Side-chain swaps in a minibinder for a GntR domain protein

The binder covers a mostly helical surface of a GntR domain protein from Alphaproteobacteria, where nonpolar patches lie among charged side chains. It is 69 residues long and lays a sheet of strands across these helices.

Target sequence: MLVQKKTISTQVADAIRQKILIGEYEANFQLRQEHLATEFGVSRIPVREALHQLHSEGFVTLVSHKGAVVTSISLDEILELYELRARIETWLLALAIPRMTEADLALARERAKQHQEQGKTGEYSNQLNWNFHAALYQPSGRKATIELVGRIYQQLERYTRMMVTLTEIQAQSDRDHWQLIDLCEAKDTLRAVGLLEMHIITSGKFLVDRLQELRGS

Starting binder: IDFRDVEVLFWFSFFEPVRRDGKNYLVRRLVYRVREGDDFYRATYTNVYLLKDGLYRFVRDRLRVRRLN

The two are predicted to dock like this:
Amino acid sequence: MLVQKKTISTQVADAIRQKILIGEYEANFQLRQEHLATEFGVSRIPVREALHQLHSEGFVTLVSHKGAVVTSISLDEILELYELRARIETWLLALAIPRMTEADLALARERAKQHQEQGKTGEYSNQLNWNFHAALYQPSGRKATIELVGRIYQQLERYTRMMVTLTEIQAQSDRDHWQLIDLCEAKDTLRAVGLLEMHIITSGKFLVDRLQELRGS
Amino acid sequence: IDFRDVEVLFWFSFFEPVRRDGKNYLVRRLVYRVREGDDFYRATYTNVYLLKDGLYRFVRDRLRVRRLN
């Protein structure tokens, strides 16, 4: 098995992604392969590859064989997505709690453990966060709604990755996850819904504040 | 009443930033409509958080309950 080094295209994609996240490349900014190749001192091939990678990640929209346009969610739209999550997920949790079995709680504990363990590597994945939350919502039986919320988590993934260096935030998130499990086991729907709402809202506010700091730097 | 095993019908929340003694607090109130058998209640869950270093740190909570019928 080979340990792979970062390719030139990956390095270019990382640089462009950072410029998008800090606001140097604003929404609707036109990214031309030839200009980027000159800017980064590389040929157009790794630039094209980087733009396709960023497109698959949702950071750009390909508009021709020679360019892309920055697609990003505004800070207000990110807050709106977190407000939507807070409303939908608390409703799902309220439906789920009376129906949770010991097997459902065991799955939630395993997913909370997996999420907590990723914090030790310094690499953050919103997919592991979603895996935990989805485990809590599955007993609601609202499969279409759960799938919709999962797509919102995927849309936010590219932004939450930039939070990974703040171990206190990860520790607070893990404490919330374990407390949610305890409240679900106790069938304490009122406190579980309240904690989940606060967990989601504070996560959204922190993300937006962090992105503003990066842009203002 | 112990509301650990009741039906929550709907809820909504309010936020109130409060500055006291040079510190920034966030007061959140959740108002619930709750059903237990044939009885309906309004539960108001108030949470107080201290905002420090970009984090909300729990300070205290209070649950008030009023029967509606």

All structures and binding effects here are computed predictions, and experiments might show otherwise. Swaps are always in the binder, and each mutant is compared with the reference, the best design so far.

1. Q: What does G54I do to the starting binder, at a loop glycine that grazes target F206? A: It is predicted to impair binding. The mutant cannot be placed reliably on the target, perhaps because the loop needs glycine's flexibility or small size.

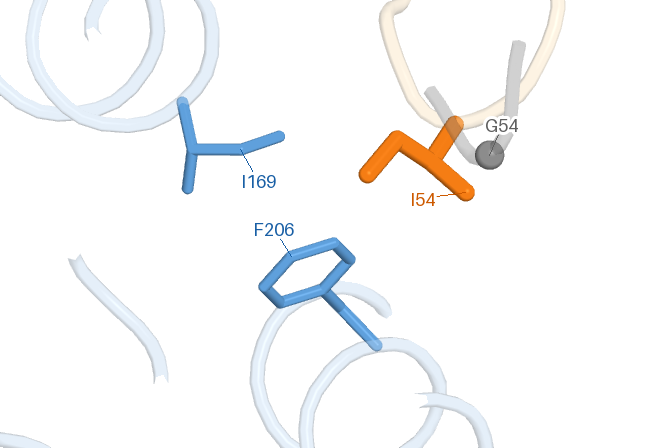
G54I beside target I169 and F206, with the old residue in gray, the new one in orange and target residues in blue. Only one of the repeated predictions is pictured each time, with dashes for its possible hydrogen bonds; the text counts only contacts that most of the models share.

2. Q: L63, on strand 4, rests against target L190; how does L63D fare? A: It is predicted to be highly beneficial and becomes the reference. D63 still meets L190, but the binder shifts: F3, F15 and L26 gain contact with target T189, E197 and M198, respectively, while R28 and Y32 lose hydrogen bonds to the target backbone. The gain may come from this repositioning, as the local contact does not explain it.

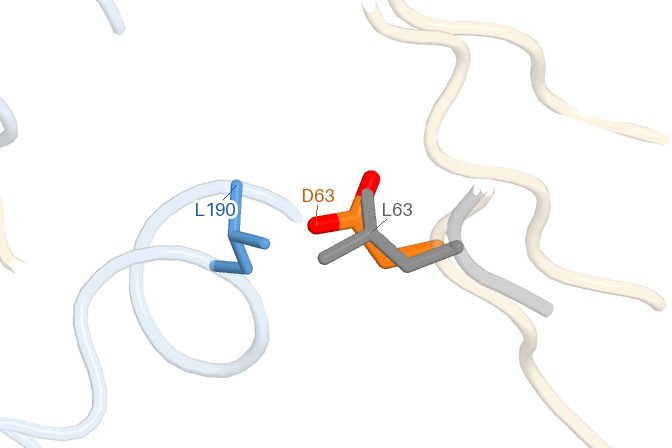
L63D beside target L190, with the earlier binder overlaid on the new pose.

3. Q: Loop residue F3 lies against target T189 and L190; what follows from F3I? A: The swap is predicted to be severely damaging. Isoleucine reaches both residues, but among other changes binder W11 loses a hydrogen bond to target T90. The aromatic ring may seat this reference in a way that a branched chain cannot.

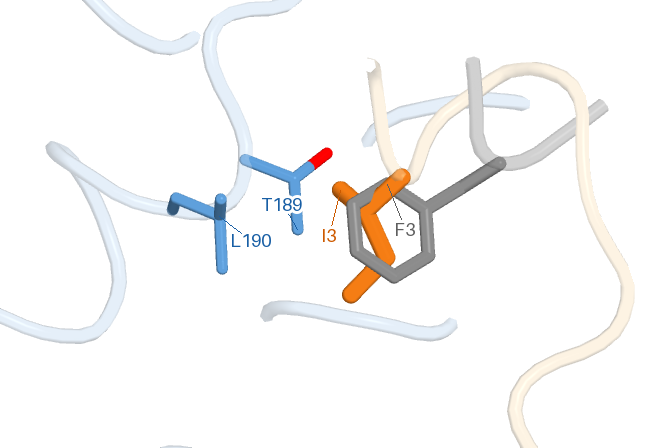
F3I beside target T189 and L190, with the earlier binder overlaid on the new pose.

4. Q: S13, on strand 1, makes a backbone hydrogen bond with target R87 and also hydrogen-bonds to target E197; what about S13K? A: It is predicted to impair binding greatly, and no dependable bound arrangement emerges. Lysine could in principle pair with E197, but is probably too long for the space serine occupies.

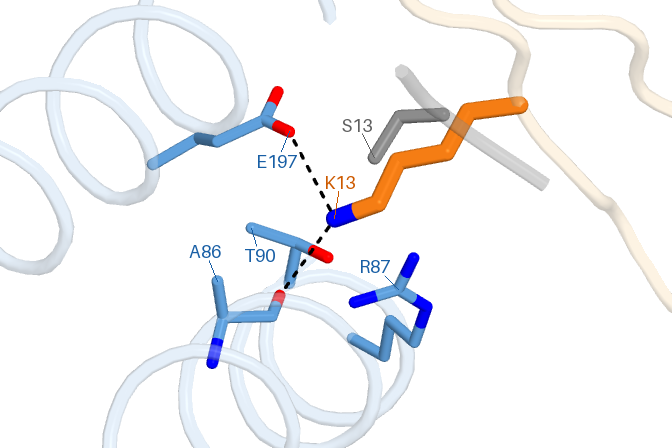
S13K among target A86, R87, T90 and E197.

5. Q: What happens with F3G/F12Y, where F3 contacts target T189 and L190 and F12, on strand 1, brushes target R87? A: The pair is predicted to be strongly deleterious, leaving the binder's placement uncertain. Loss of the F3 ring is a plausible cause, although neither swap is tested alone.

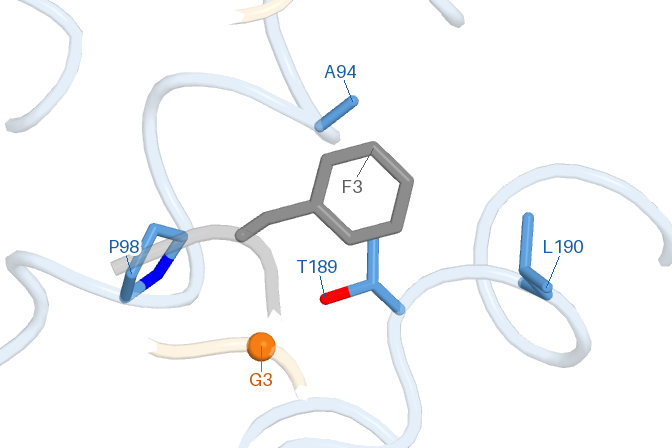
F3G near target T189 and L190, with the mutant overlaid on the earlier pose.

6. Q: W11, on strand 1, nestles among target T90, W91, A94 and V193, and S13 bonds to target R87 and E197; how does W11R/S13K fare? A: This mutant is predicted to be very damaging and finds no convincing fit. S13K is similarly harmful alone, so any added cost of putting arginine in a largely nonpolar patch is unknown.

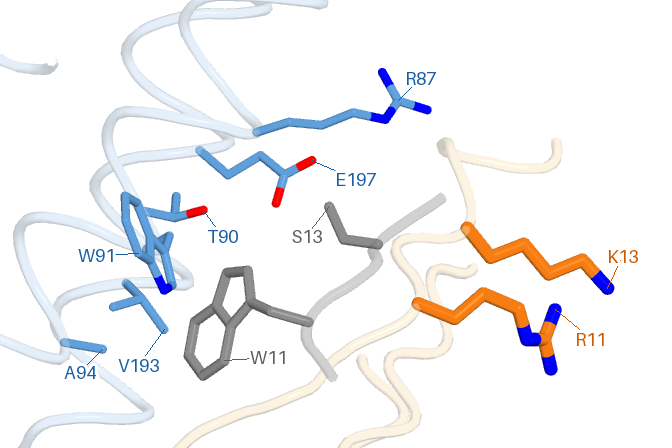
W11R/S13K near target R87, T90, W91, V193 and E197, with the mutant overlaid on the earlier pose.

7. Q: What does F3V do at the loop's contact with target T189 and L190? A: It is predicted to impair binding sharply. Valine keeps both neighbours, but binder W11 loses its bond to target T90 and its contact with target W91, and binder D63 leaves L190. As with isoleucine, a smaller nonpolar group seems a poor substitute for the ring.

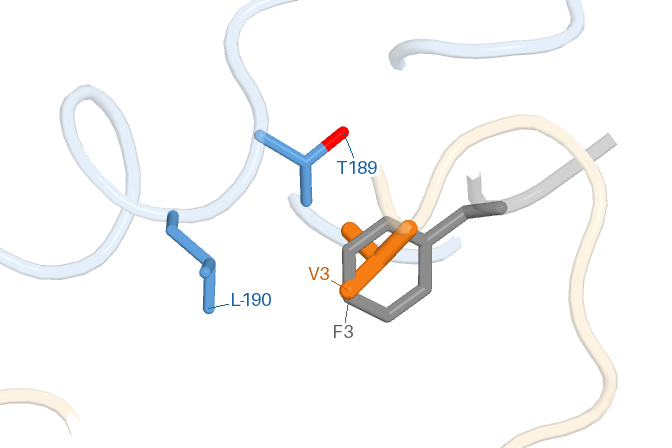
F3V beside target T189 and L190, with the earlier binder overlaid on the new pose.

8. Q: L30, on strand 2, only skims target L190 and V193; what is the effect of L30F? A: It is predicted to be highly deleterious. The ring presses on L190, while binder W11 loses its bond to target T90 and its contact with V193. The extra bulk may crowd the tryptophan on the neighbouring strand.

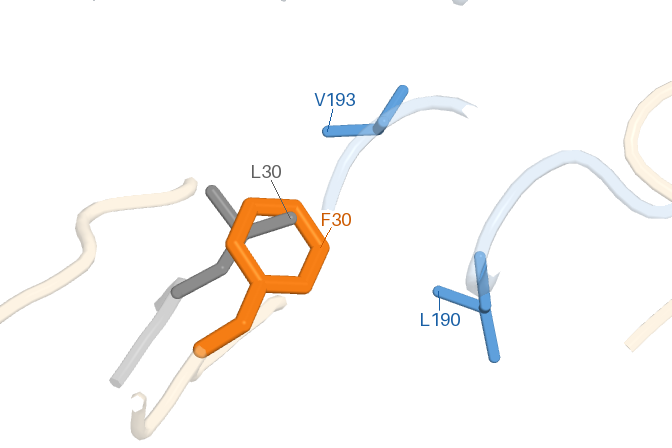
L30F beside target L190 and V193.

9. Q: F15, on strand 1, covers target E197, M198 and I201; what comes of F15K? A: Lysine is predicted to be severely damaging, and the modelled complex is unreliable. A possible charge pair with E197 apparently cannot replace a ring lying over methionine and isoleucine.

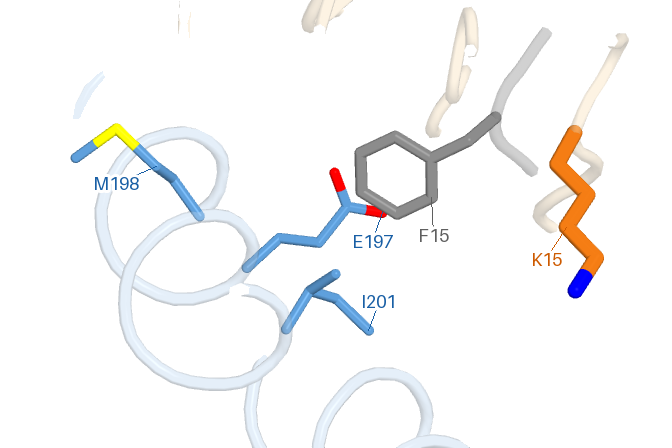
F15K beside target E197, M198 and I201.

10. Q: R28, on strand 2, forms a salt bridge with target E197; how does R28Q compare? A: It is predicted to improve binding and joins L63D in the reference. Glutamine hydrogen-bonds to both E197 and the backbone of target G194. The binder shifts, with D5 gaining a backbone bond to target K187 and V8 meeting target T189 in place of F3. The shorter amide may fit better where glycine leaves the helix backbone accessible.

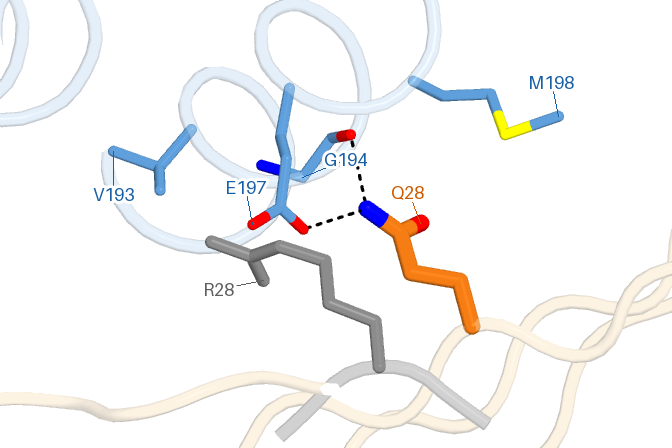
R28Q beside target V193, G194, E197 and M198.

11. Q: F14, on strand 1, has no lasting contact with the target; what does F14S change? A: The swap is predicted to be neutral and is not kept. Serine makes no lasting contact either, suggesting that this side chain lies outside the interface.

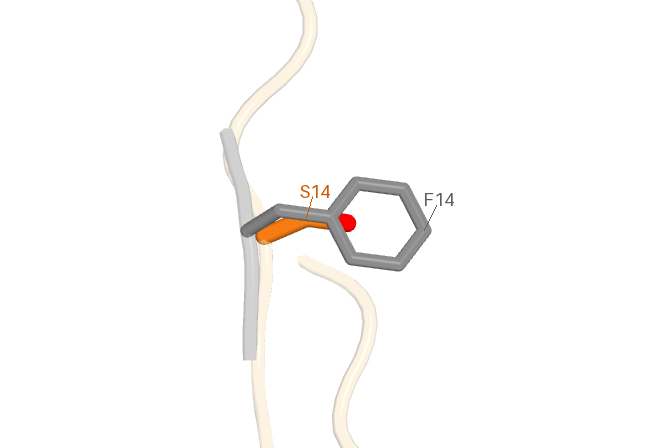
F14S, with no target residue near enough to draw.

12. Q: Loop residue D5 bonds backbone to backbone with target K187; what about D5T? A: It is predicted to be deleterious. That bond disappears, along with a salt bridge from binder D2 to target R191, although binder R4 gains nearby contacts. Branched threonine may favor a different loop shape, which would let a side-chain swap break a backbone bond.

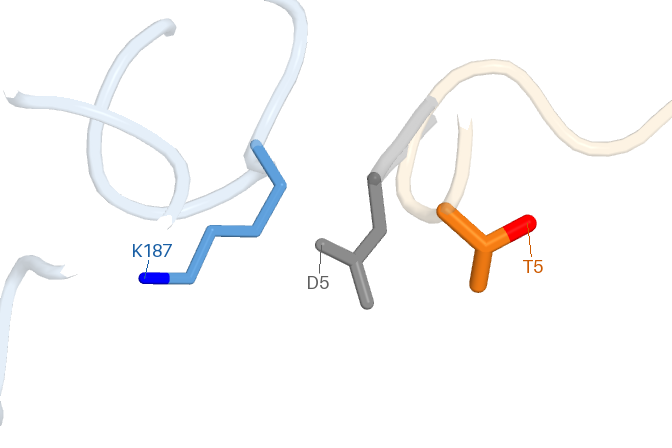
D5T beside target K187.

13. Q: Y45, on strand 3, leans on target L190 and R191, and D63 now forms a salt bridge with R191; how does Y45L/D63L fare? A: The pair is predicted to be advantageous and is carried forward, restoring the starting leucine at 63. L45 lies against R191, L63 makes only glancing contact, and binder D61 takes over the salt bridge. This may suit both the nonpolar stem and the charged tip of R191, but neither swap can be credited alone.

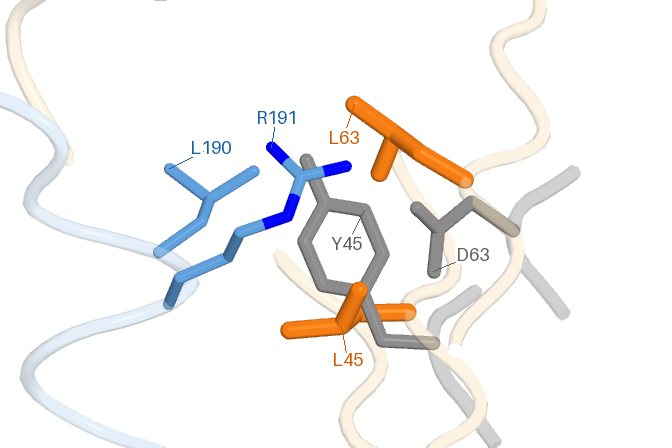
Y45L/D63L beside target L190 and R191.

14. Q: Q28 hydrogen-bonds to target G194 and E197; what does Q28H do? A: Histidine is predicted to be tolerated, with no clear gain, so Q28 stays. It touches both residues but bonds only to E197, and binder D5 lets go of target K187. A new contact between binder F3 and target L190 may help offset these losses.

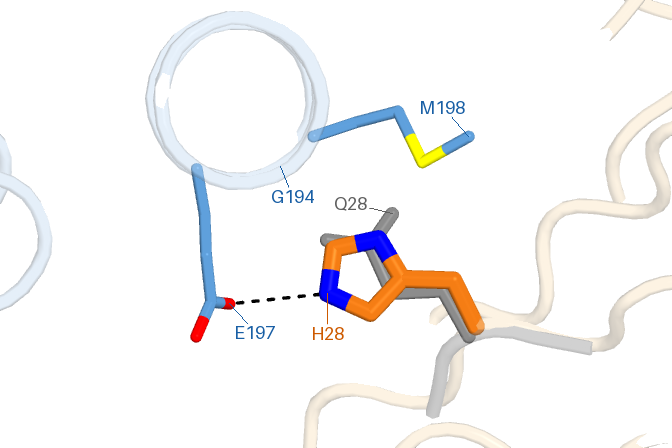
Q28H beside target G194, E197 and M198.

15. Q: W11 contacts target T90, W91, A94 and V193, while Y32, on strand 2, touches target L190 and V193 and bonds to the L190 backbone; what follows from W11F/Y32F? A: The combination is predicted to be neutral, and the reference stands. F11 keeps T90 and V193, while F32 keeps its packing without the hydrogen bond. Aromatic cover seems sufficient, perhaps helped by new contacts from binder F3 and L30.

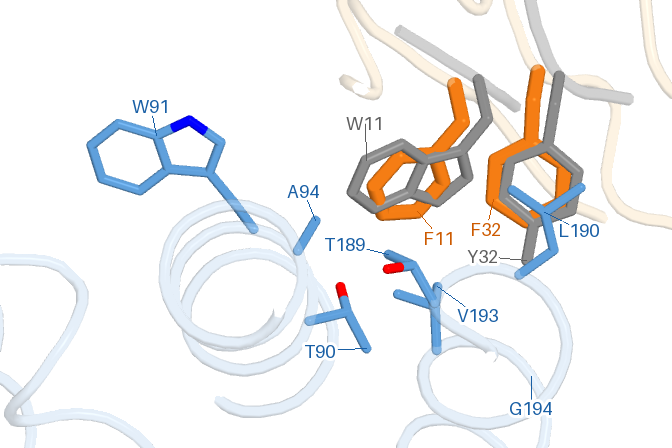
W11F/Y32F among target T90, W91, A94, L190 and V193.

16. Q: What of Q28H/A43W, where Q28 bonds to target G194 and E197 and A43, on strand 3, just reaches target L190? A: Together they are predicted to impair binding. W43 settles against L190, H28 bonds only to E197, and binder D5 again releases target K187. Since Q28H alone is tolerated, the bulky tryptophan is the likelier cause, though the contacts do not show why.

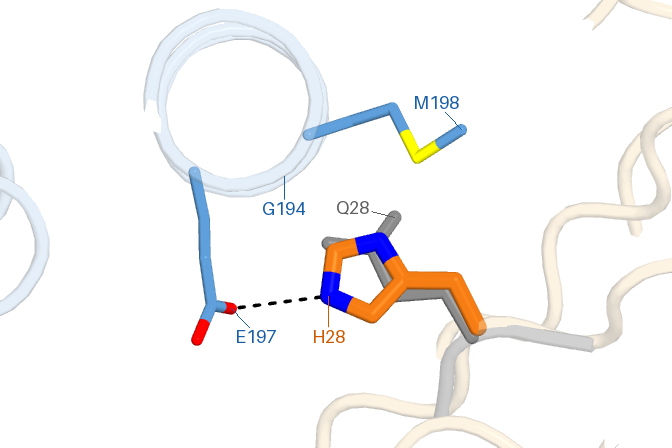
Q28H in the double mutant, beside target G194, E197 and M198.

The best design overall is mutant 13, which differs from the start by R28Q/Y45L. It is predicted to bind far better than the start, and its interface is modelled with confidence.

Final binder: IDFRDVEVLFWFSFFEPVRRDGKNYLVQRLVYRVREGDDFYRATLTNVYLLKDGLYRFVRDRLRVRRLN

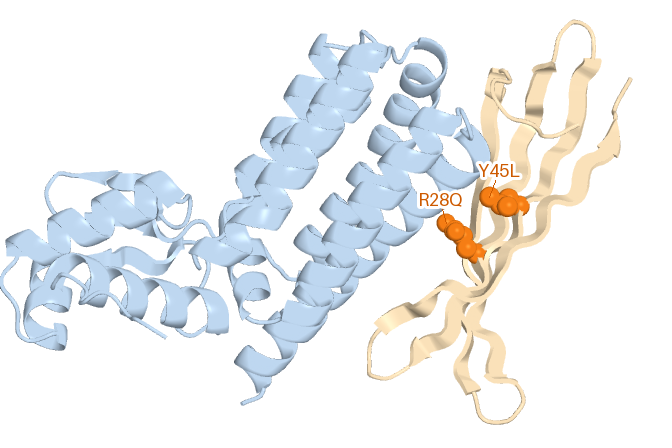
The final complex, with the target in pale blue, the binder in pale orange and side chains that differ from the start as orange spheres.

The predictions favor a sheet that lays nonpolar side chains along the target helix running through L190, V193, M198 and I201. On the binder, that means a ring at 15 and aromatics at 11 and 32, where a pair of phenylalanines also serves. Binder L26, Y49 and Y56 add cover over target M198, though they are not varied. Target E197 is best met by neutral hydrogen-bonding groups: a small serine at binder position 13, and glutamine or histidine at 28. At the edges, the favored arrangement has binder D5 against target K187, and binder L45 and D61 against target R191.

The predictions disfavor lysine at binder positions 13 and 15 despite the nearby glutamate, added bulk at 30, 54 and probably 43, threonine at 5, and smaller replacements for F3.